# An antibody interface on ribonuclease VapC

A glutamate projects from a helix of the bacterial ribonuclease VapC, flanked by a leucine and a histidine. The starting antibody Fv gathers its heavy-chain loops around this residue, while its light chain faces an aspartate and an adjoining hydrophobic stretch.

Target sequence: MVLVDTTVWIDLFLGRETPSIYQLENLISNHEDLCTCGLVMTEVLQGISNDAEYRKTLSVLSELLYLPMEQSMFIDASRIYRDLRKKGITIRKTIDCMIASLCLEHGVQLLHSDRDFTFIADLFPLQVHEVQS

Starting Fv: VH: DVQLQESGPSLVKPSQTLSLTCSVTGDSFRSYQWSWIRKFPGNRLEYMGYVTRYGNTVYNPSLKSRISITRDTSKNQYYLDLNSVTTEDTATYYCANHTFEYWGQGTLVTVSA VL: DIVLTQSPATLSVTPGNSVSLSCRASQSINSRVHWYQQKSHESPRLLIKAADMRESGIPSRFSGSGSGTDFTLSINSVETEDFGMYFCQQFKQNPLTFGGGTKLEIK

Co-folded model of the target and the binder:
């Protein structure tokens, strides 16, 4: 089960060519189990001004397995942020800590292209879906 | 504050299933993964796997055909089942939380005829 | 699997002296290593997480360093309560793996 981070979805929809996009396309073509959460859906959809594109994207994301977020994940996200700061690392987006805590609590892999998740994985056993270069 | 305790039989015969319980008390902390680790004679530690609060599991591939880790959230208990044991499964078995800050005291399980 | 090699297997030291324990990974694990102490008849105790972050309640004489493949646990001015086994453990990938341990004993 793989959760796909916001930036990977956005890069796919913009037609960008990155190692993460290639891996996402492989997961889709192989019918691998993909999942999403409310935070990723919000971040992806809020950036779409064209109504037809918005509806198409919503339809794609709505076919994914949905992982709920509970209070414990938000509390744990704050702990992730604080522990990184004790190591001298400031996460740029608090939402990345929330996505990481969700992945840890559900036991799913994360496909991402954001260095924030690399820093989190240096402190916590976040399962990063590896991307071949 | 947080306490983990392993319980179960101390002697298991070859080919049987080893079944252990991890009981968690005093945890106001929001732990989300519960791990099983074993220590063989000769001080070798092996990570066996974990279960999440949602019942998802990750197992050591070397054990995948024999291991099952489950939970009962109403009892705050986490279970290890290891099938088809041999004398090489003789070890002290520990449970631990996701940060490895809290460990149980360990329980020695001997596999012998 | 990622293999962690600890050396030496046994280290004899007079209390008050300082020691360093080595953990070497078979591939780069960045800083994704924990250190544990285990005394006789006790469970493992987390000392250092993520290579260099001392756990709450651990004396300042314990410190960790290293990145990539080579990691060190240092104990400044060893005390009699410090004798026992020390393990490193990687959390870069499943299965999580432990080193073979270093026994710290009184000279």
């Amino acid at each position: 089960m793989v959760l796909v981070d916001t930036t990977v979805w956005i890069d796919l929809f913009l037609g960008r060519e990155t190692p993460s996009i290639y891996q996402l396309e492989n997961l889709i073509s192989n019918h691998e189990d993909l999942c999403t959460c409310g935070l990723v859906m919000t971040e992806v959809l809020q950036g779409i001004s064209n109504d037809a594109e918005y509806r198409k994207t919503l339809s794609v994301l709505s076919e994914l397995l949905y992982l709920p977020m509970e209070q414990s994940m938000f509390i744990d996200a704050s702990r992730i942020y604080r522990d990184l700061r004790k190591k001298g690392i400031t996460i740029r987006k608090t939402i990345d800590c929330m996505i990481a805590s969700l992945c840890l609590e559900h036991g799913v892999q994360l496909l991402h292209s954001d260095r924030d998740f690399t820093f989190i994985a240096d402190l916590f056993p976040l399962q990063v879906h590896e991307v071949q270069s | 504050d947080v306490q983990l305790q392993e319980s179960g039989p101390s002697l298991v015969k070859p080919s049987q299933t080893l079944s252990l319980t991890c009981s968690v008390t005093g945890d106001s902390f929001r732990s989300y993964q519960w791990s099983w680790i074993r220590k063989f004679p000769g001080n070798r530690l092996e990570y066996m796997g974990y279960v999440t609060r949602y019942g998802n599991t990750v197992y050591n591939p070397s054990l995948k055909s024999r291991i099952s880790i489950t939970r009962d959230t109403s009892k705050n208990q986490y279970y290890l089942d290891l099938n088809s044991v041999t004398t090489e499964d003789t070890a002290t078995y520990y449970c631990a939380n996701h940060t490895f800050e809290y460990w149980g005291q360990g329980t020695l399980v001997t596999v012998s005829a | 699997d990622i293999v962690l090699t600890q050396s030496p297997a046994t280290l004899s030291v007079t209390p008050g002296n300082s020691v360093s324990l080595s953990c070497r990974a078979s591939q780069s694990i960045n800083s994704r290593v924990h250190w544990y102490q285990q005394k006789s008849h006790e469970s493992p105790r987390l000392l250092i997480k993520a290579a260099d972050m001392r756990e709450s309640g651990i004396p300042s004489r314990f410190s960790g360093s290293g990145s990539g493949t080579d990691f060190t646990l240092s104990i400044n001015s060893v005390e009699t309560e410090d004798f026992g086994m020390y393990f490193c453990q990687q959390f870069k990938q499943n299965p999580l793996t432990f080193g073979g341990g270093t026994k710290l004993e009184i000279k």

All structures and changes in binding described here are computational predictions, not measurements. Residues are numbered sequentially along each chain, without an antibody numbering scheme. Each round mutates the running best and is compared with it.

## The loops facing target Glu105 and Asp122

Round 1 makes heavy-chain Tyr32→Pro in CDR-H1, which is predicted to strengthen binding. The tyrosine lies against target Asp76, Leu104 and Glu105, and proline keeps only the latter two. However, heavy-chain Gln33, Arg53 and Thr99 gain packing against target Leu104, Glu105 and Phe124, respectively. The compact, rigid residue may let its neighbours settle closer, outweighing losses such as the hydrogen bond from heavy-chain Tyr50 to target Gln127. Proline is carried forward.

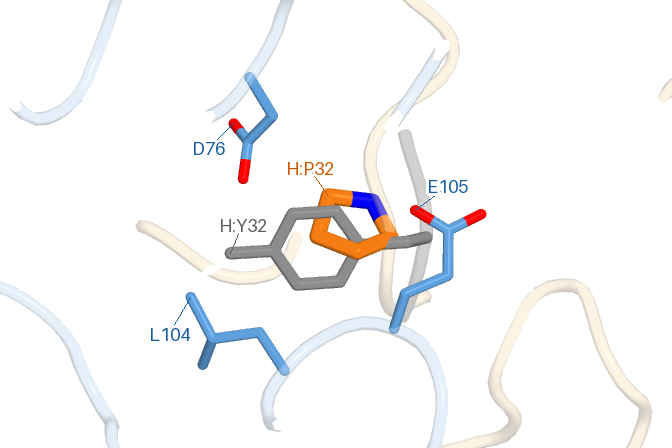
Heavy-chain Tyr32→Pro, with the old side chain gray, the new one orange, and target Asp76, Leu104 and Glu105 blue. Each close-up shows one of several predicted models, with close polar atoms joined by dashes; some don't hold up in repeat predictions, and the text doesn't count them.

Round 2 combines heavy-chain Arg30→Ser with light-chain Asn30→Arg and Asn94→Leu, for a predicted gain. Light-chain Arg30 forms a salt bridge with target Asp122, which the asparagine only grazes. Light-chain Leu94 turns a marginal contact with target Gln127 into packing and a hydrogen bond from its own backbone. Heavy-chain Ser30 merely brushes target Asp76. The light-chain contacts offer the likelier explanation, but no mutation is isolated, and all three join the running best.

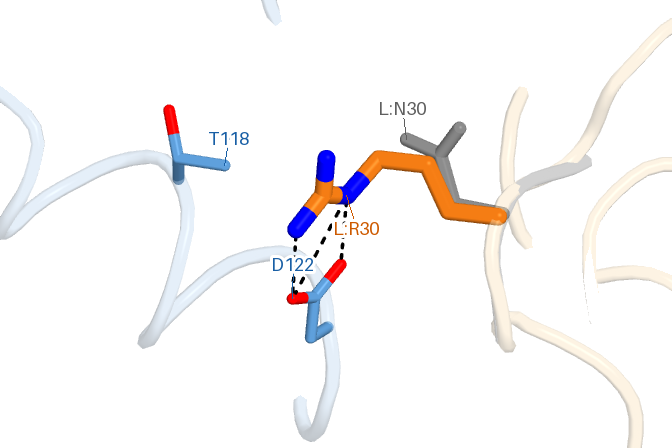
Light-chain Asn30→Arg beside target Thr118 and Asp122.

## The heavy-chain side of the site

In round 3, heavy-chain Gln33→Val, Thr52→Asn and Arg53→His are together strongly disfavored by the calculation. Arg53 hydrogen-bonds to target Ser72 and pairs with the carboxylates of Asp76 and Glu105, whereas the shorter, largely neutral histidine finds no lasting partner. Valine cannot reproduce the glutamine's hydrogen bond to the target Leu104 backbone, although asparagine preserves the threonine's contacts. The lost polar interactions probably explain the result, and the set is discarded.

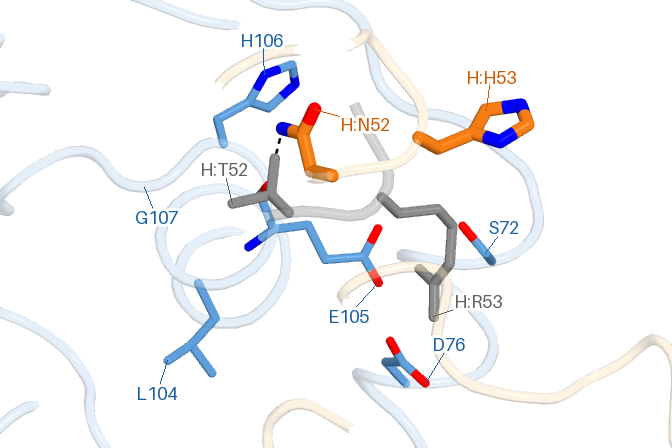
Heavy-chain Thr52→Asn and Arg53→His near target Ser72, Asp76 and Leu104 through Gly107.

Round 4 tries heavy-chain Phe29→Tyr, which leaves predicted binding about the same. Phenylalanine skims target Arg79, and tyrosine adds only glancing contact with Ser72 and Asp76. Its hydroxyl appears to gain no useful partner, and phenylalanine stays.

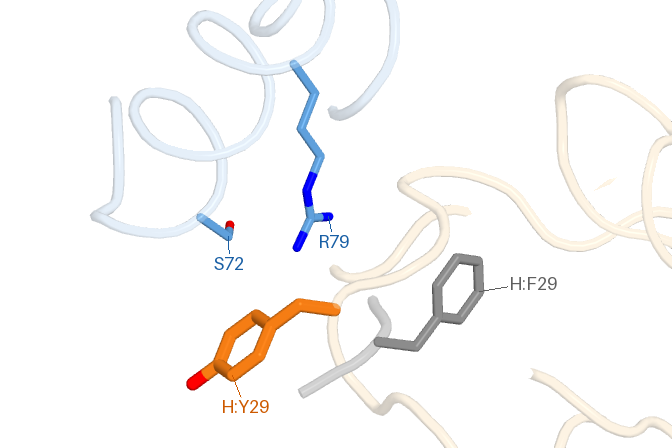
Heavy-chain Phe29→Tyr with target Ser72 and Arg79.

Heavy-chain Tyr54→Trp, in round 5, scores about level with the running best. This CDR-H2 tyrosine rests against target Glu70, Met73, Glu105 and His106, and hydrogen-bonds to Glu70. Tryptophan extends the packing to target Pro68 but gives up the hydrogen bond, changes that may cancel. Tyrosine is retained.

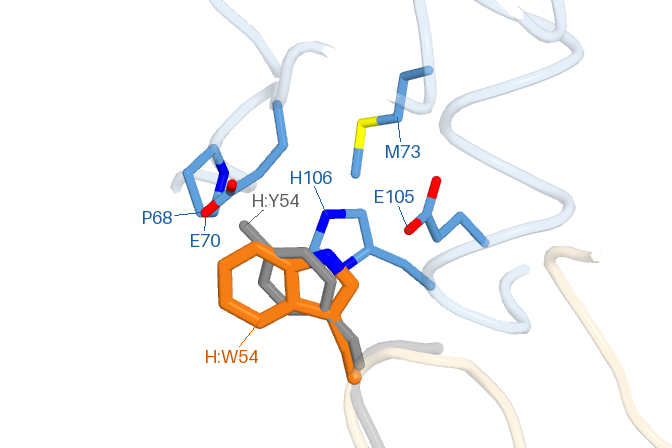
Heavy-chain Tyr54→Trp among target Pro68, Glu70, Met73, Glu105 and His106.

## The first CDR of each chain

Round 6 introduces light-chain Arg32→Ile, a large predicted loss. Arginine forms a salt bridge with target Asp122, lies against Ala121 and Asp122, and hydrogen-bonds to the backbone of Thr118 and Ala121. Isoleucine keeps only the packing against Asp122. A carboxylate beside backbone carbonyls seems to call for a positive group with several hydrogen-bond donors, and arginine remains.

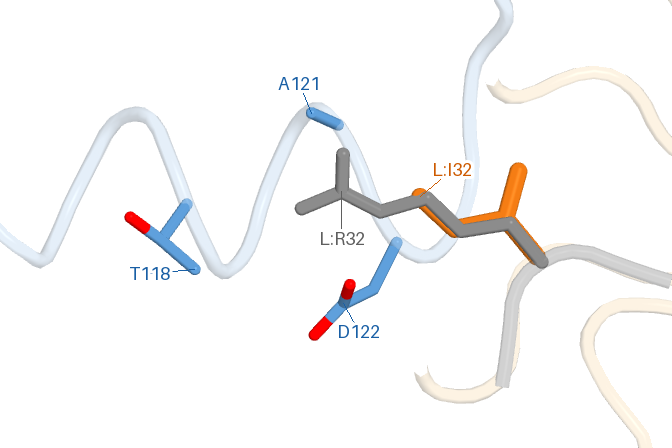
Light-chain Arg32→Ile facing target Thr118, Ala121 and Asp122.

In round 7, the reversion heavy-chain Pro32→Tyr is predicted to weaken binding. Proline's contacts with target Leu104 and Glu105 disappear, and the tyrosine now scarcely reaches Arg79. Heavy-chain Gln33 and Thr99 also lose the packing gained in round 1, supporting the inference that proline acts partly through other residues. The running best keeps it.

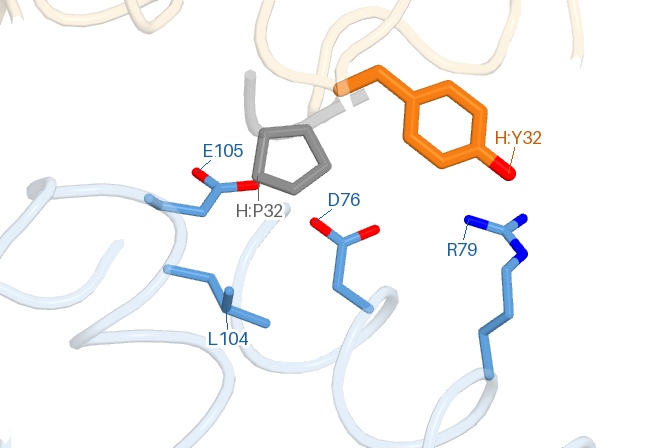
Heavy-chain Pro32→Tyr with target Asp76, Arg79, Leu104 and Glu105.

Round 8 tests light-chain Arg32→Tyr, which scores far below the running best. The tyrosine cannot be placed reliably, so its contacts offer no explanation. Since both an aliphatic and a polar aromatic replacement fare poorly, arginine's charge and hydrogen bonding around target Asp122 probably matter more than its bulk. The mutation is dropped.

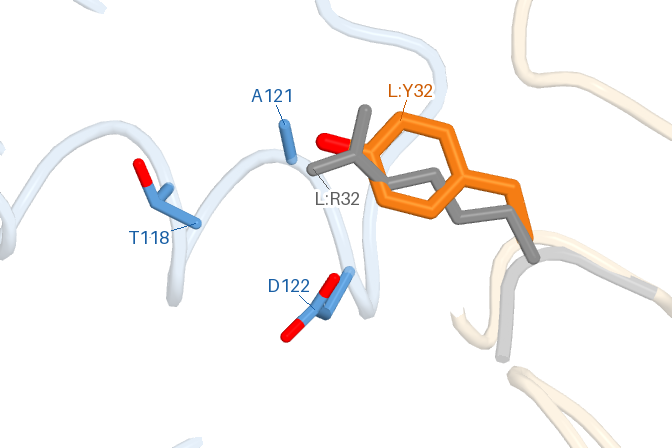
Light-chain Arg32→Tyr beside target Thr118, Ala121 and Asp122.

## CDR-L3 and the loops around the acidic patches

Light-chain Leu96→Phe, in round 9, is favored by the calculation. Leucine makes no consistent contact with the target, while phenylalanine reaches target Pro125. Aromatic faces pack well against proline rings, which plausibly accounts for the gain. This design becomes the running best.

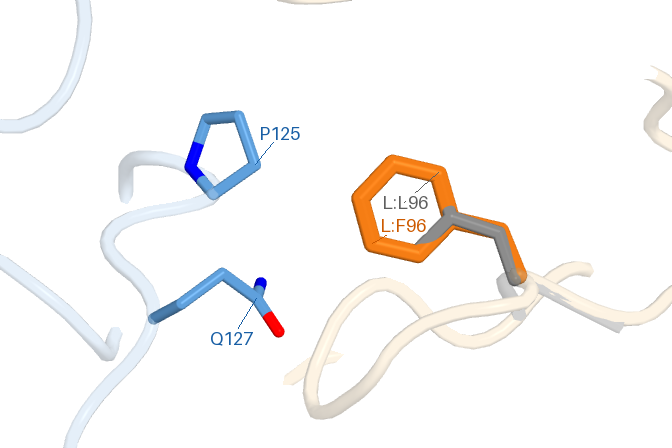
Light-chain Leu96→Phe near target Pro125 and Gln127.

Round 10 joins heavy-chain Ser30→Ile and Arg53→Met to light-chain Phe91→Leu, and is expected to hurt binding greatly. Methionine is long but uncharged, and loses arginine's salt bridges to target Asp76 and Glu105 and its hydrogen bond to Ser72. Light-chain Phe91 covers target Asp122 through Pro125, whereas leucine only brushes Pro125 and Gln127. Heavy-chain position 30 stays peripheral. Both chains lose contacts, so the cost cannot be assigned to one mutation, and none is kept.

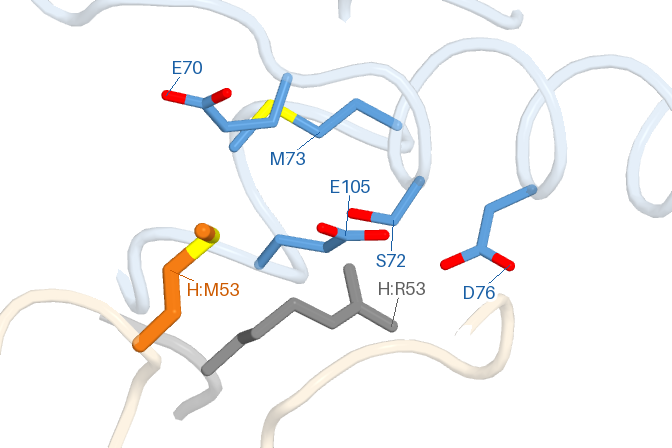
Heavy-chain Arg53→Met with target Glu70, Ser72, Met73, Asp76 and Glu105.

In round 11, heavy-chain Ser30→Arg and Thr52→Val with light-chain Arg30→Ile bring a large predicted loss. Valine resembles threonine in shape but lacks its hydroxyl, and the hydrogen bond to the target Glu105 backbone disappears. Isoleucine forfeits the salt bridge to target Asp122, while the new heavy-chain arginine hardly meets Glu105. Either missing polar contact could contribute, and the running best stands.

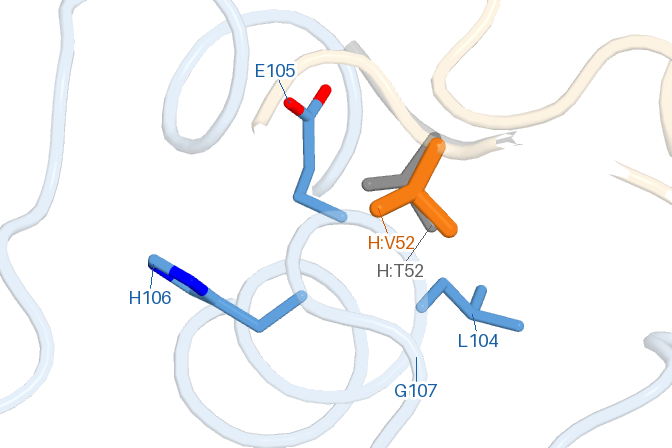
Heavy-chain Thr52→Val against target Leu104, Glu105, His106 and Gly107.

Round 12 makes heavy-chain Arg53→Lys with light-chain Arg30→Asp and Phe96→Tyr, and scores below the running best. Lysine retains the hydrogen bond to target Ser72 but, despite its charge, neither salt bridge. Light-chain Asp30 places a negative charge near target Asp122, where repulsion is likely. Light-chain Tyr96 exchanges packing against target Pro125 for a hydrogen bond to Gln127. These effects cannot be separated, and the set is not adopted.

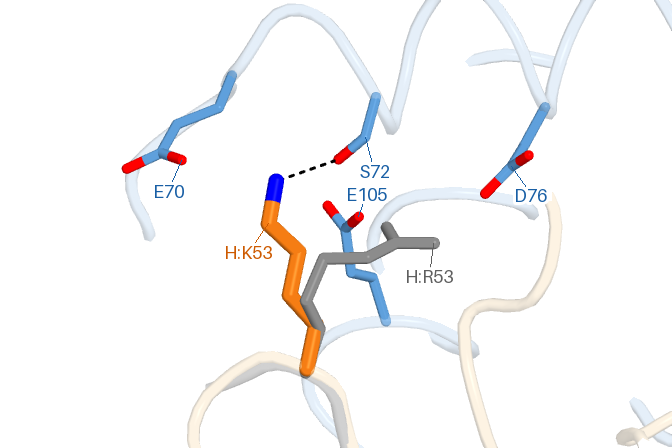
Heavy-chain Arg53→Lys near target Glu70, Ser72, Asp76 and Glu105.

## The heavy-chain rim

Heavy-chain Ser30→Pro, in round 13, is predicted to make little difference. Serine only skirts target Asp76 and Arg79, and proline has no persistent contact, so there is apparently little to lose. Serine stays.

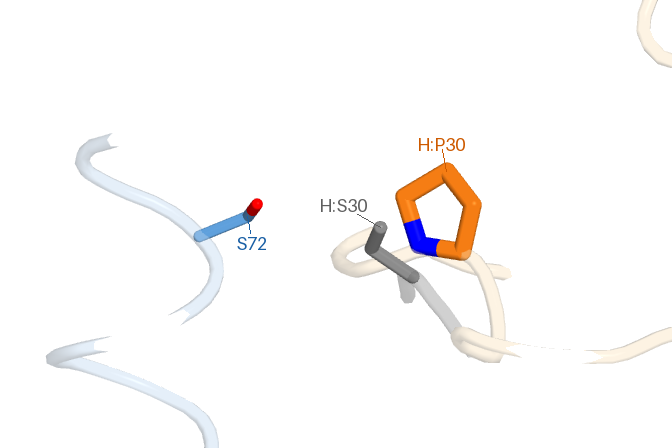
Heavy-chain Ser30→Pro with target Ser72.

Round 14 introduces heavy-chain Tyr54→Ile, which is expected to help binding. Isoleucine relinquishes target Glu70 and Met73 but stays against Glu105 and His106, and its backbone now hydrogen-bonds to Glu105. Some packing against target Leu104 and Leu123 is lost elsewhere. Given that the larger tryptophan brings no gain, the fit of the loop around Glu105 may matter more than the area covered. Isoleucine is carried forward.

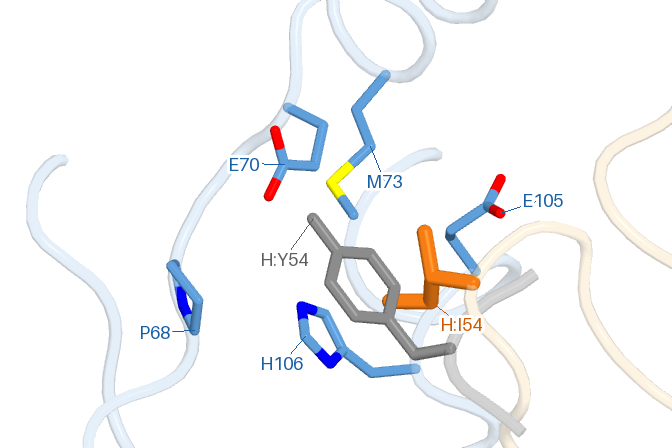
Heavy-chain Tyr54→Ile among target Pro68, Glu70, Met73, Glu105 and His106.

## The interface as a whole

The overall best is the round 14 design, which scores far above the start and has a confidently predicted interface. It carries heavy-chain Arg30→Ser, Tyr32→Pro and Tyr54→Ile, with light-chain Asn30→Arg, Asn94→Leu and Leu96→Phe.

Final Fv: VH: DVQLQESGPSLVKPSQTLSLTCSVTGDSFSSPQWSWIRKFPGNRLEYMGYVTRIGNTVYNPSLKSRISITRDTSKNQYYLDLNSVTTEDTATYYCANHTFEYWGQGTLVTVSA VL: DIVLTQSPATLSVTPGNSVSLSCRASQSIRSRVHWYQQKSHESPRLLIKAADMRESGIPSRFSGSGSGTDFTLSINSVETEDFGMYFCQQFKQLPFTFGGGTKLEIK

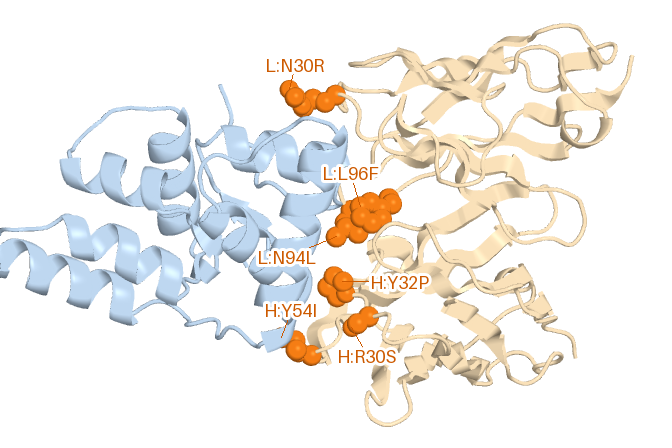
The final complex, with the target pale blue, the binder pale orange and side chains that differ from the start as orange spheres.

Around target Asp122, the predictions favor positive, hydrogen-bonding side chains. The clearest case is light-chain Arg32, with light-chain Arg30 supported only by combined mutations. Along target Leu123 through Gln127, they favor hydrophobic packing from light-chain Phe96 and, less directly established, Phe91 and Leu94.

Around target Glu105, they favor heavy-chain Pro32 and Ile54 over tyrosines. Heavy-chain Gln33, Thr52 and Arg53 appear worth preserving, though none is tested alone. The first two hydrogen-bond to the target backbone. In the final model, Arg53 holds Glu105 through packing and its own backbone rather than a salt bridge, so its value may go beyond charge. Heavy-chain positions 29 and 30 seem peripheral.

The predictions argue against uncharged replacements for light-chain Arg32 and, more tentatively, against placing an acid beside target Asp122, shrinking light-chain Phe91, or removing the heavy-chain polar groups that meet the target backbone.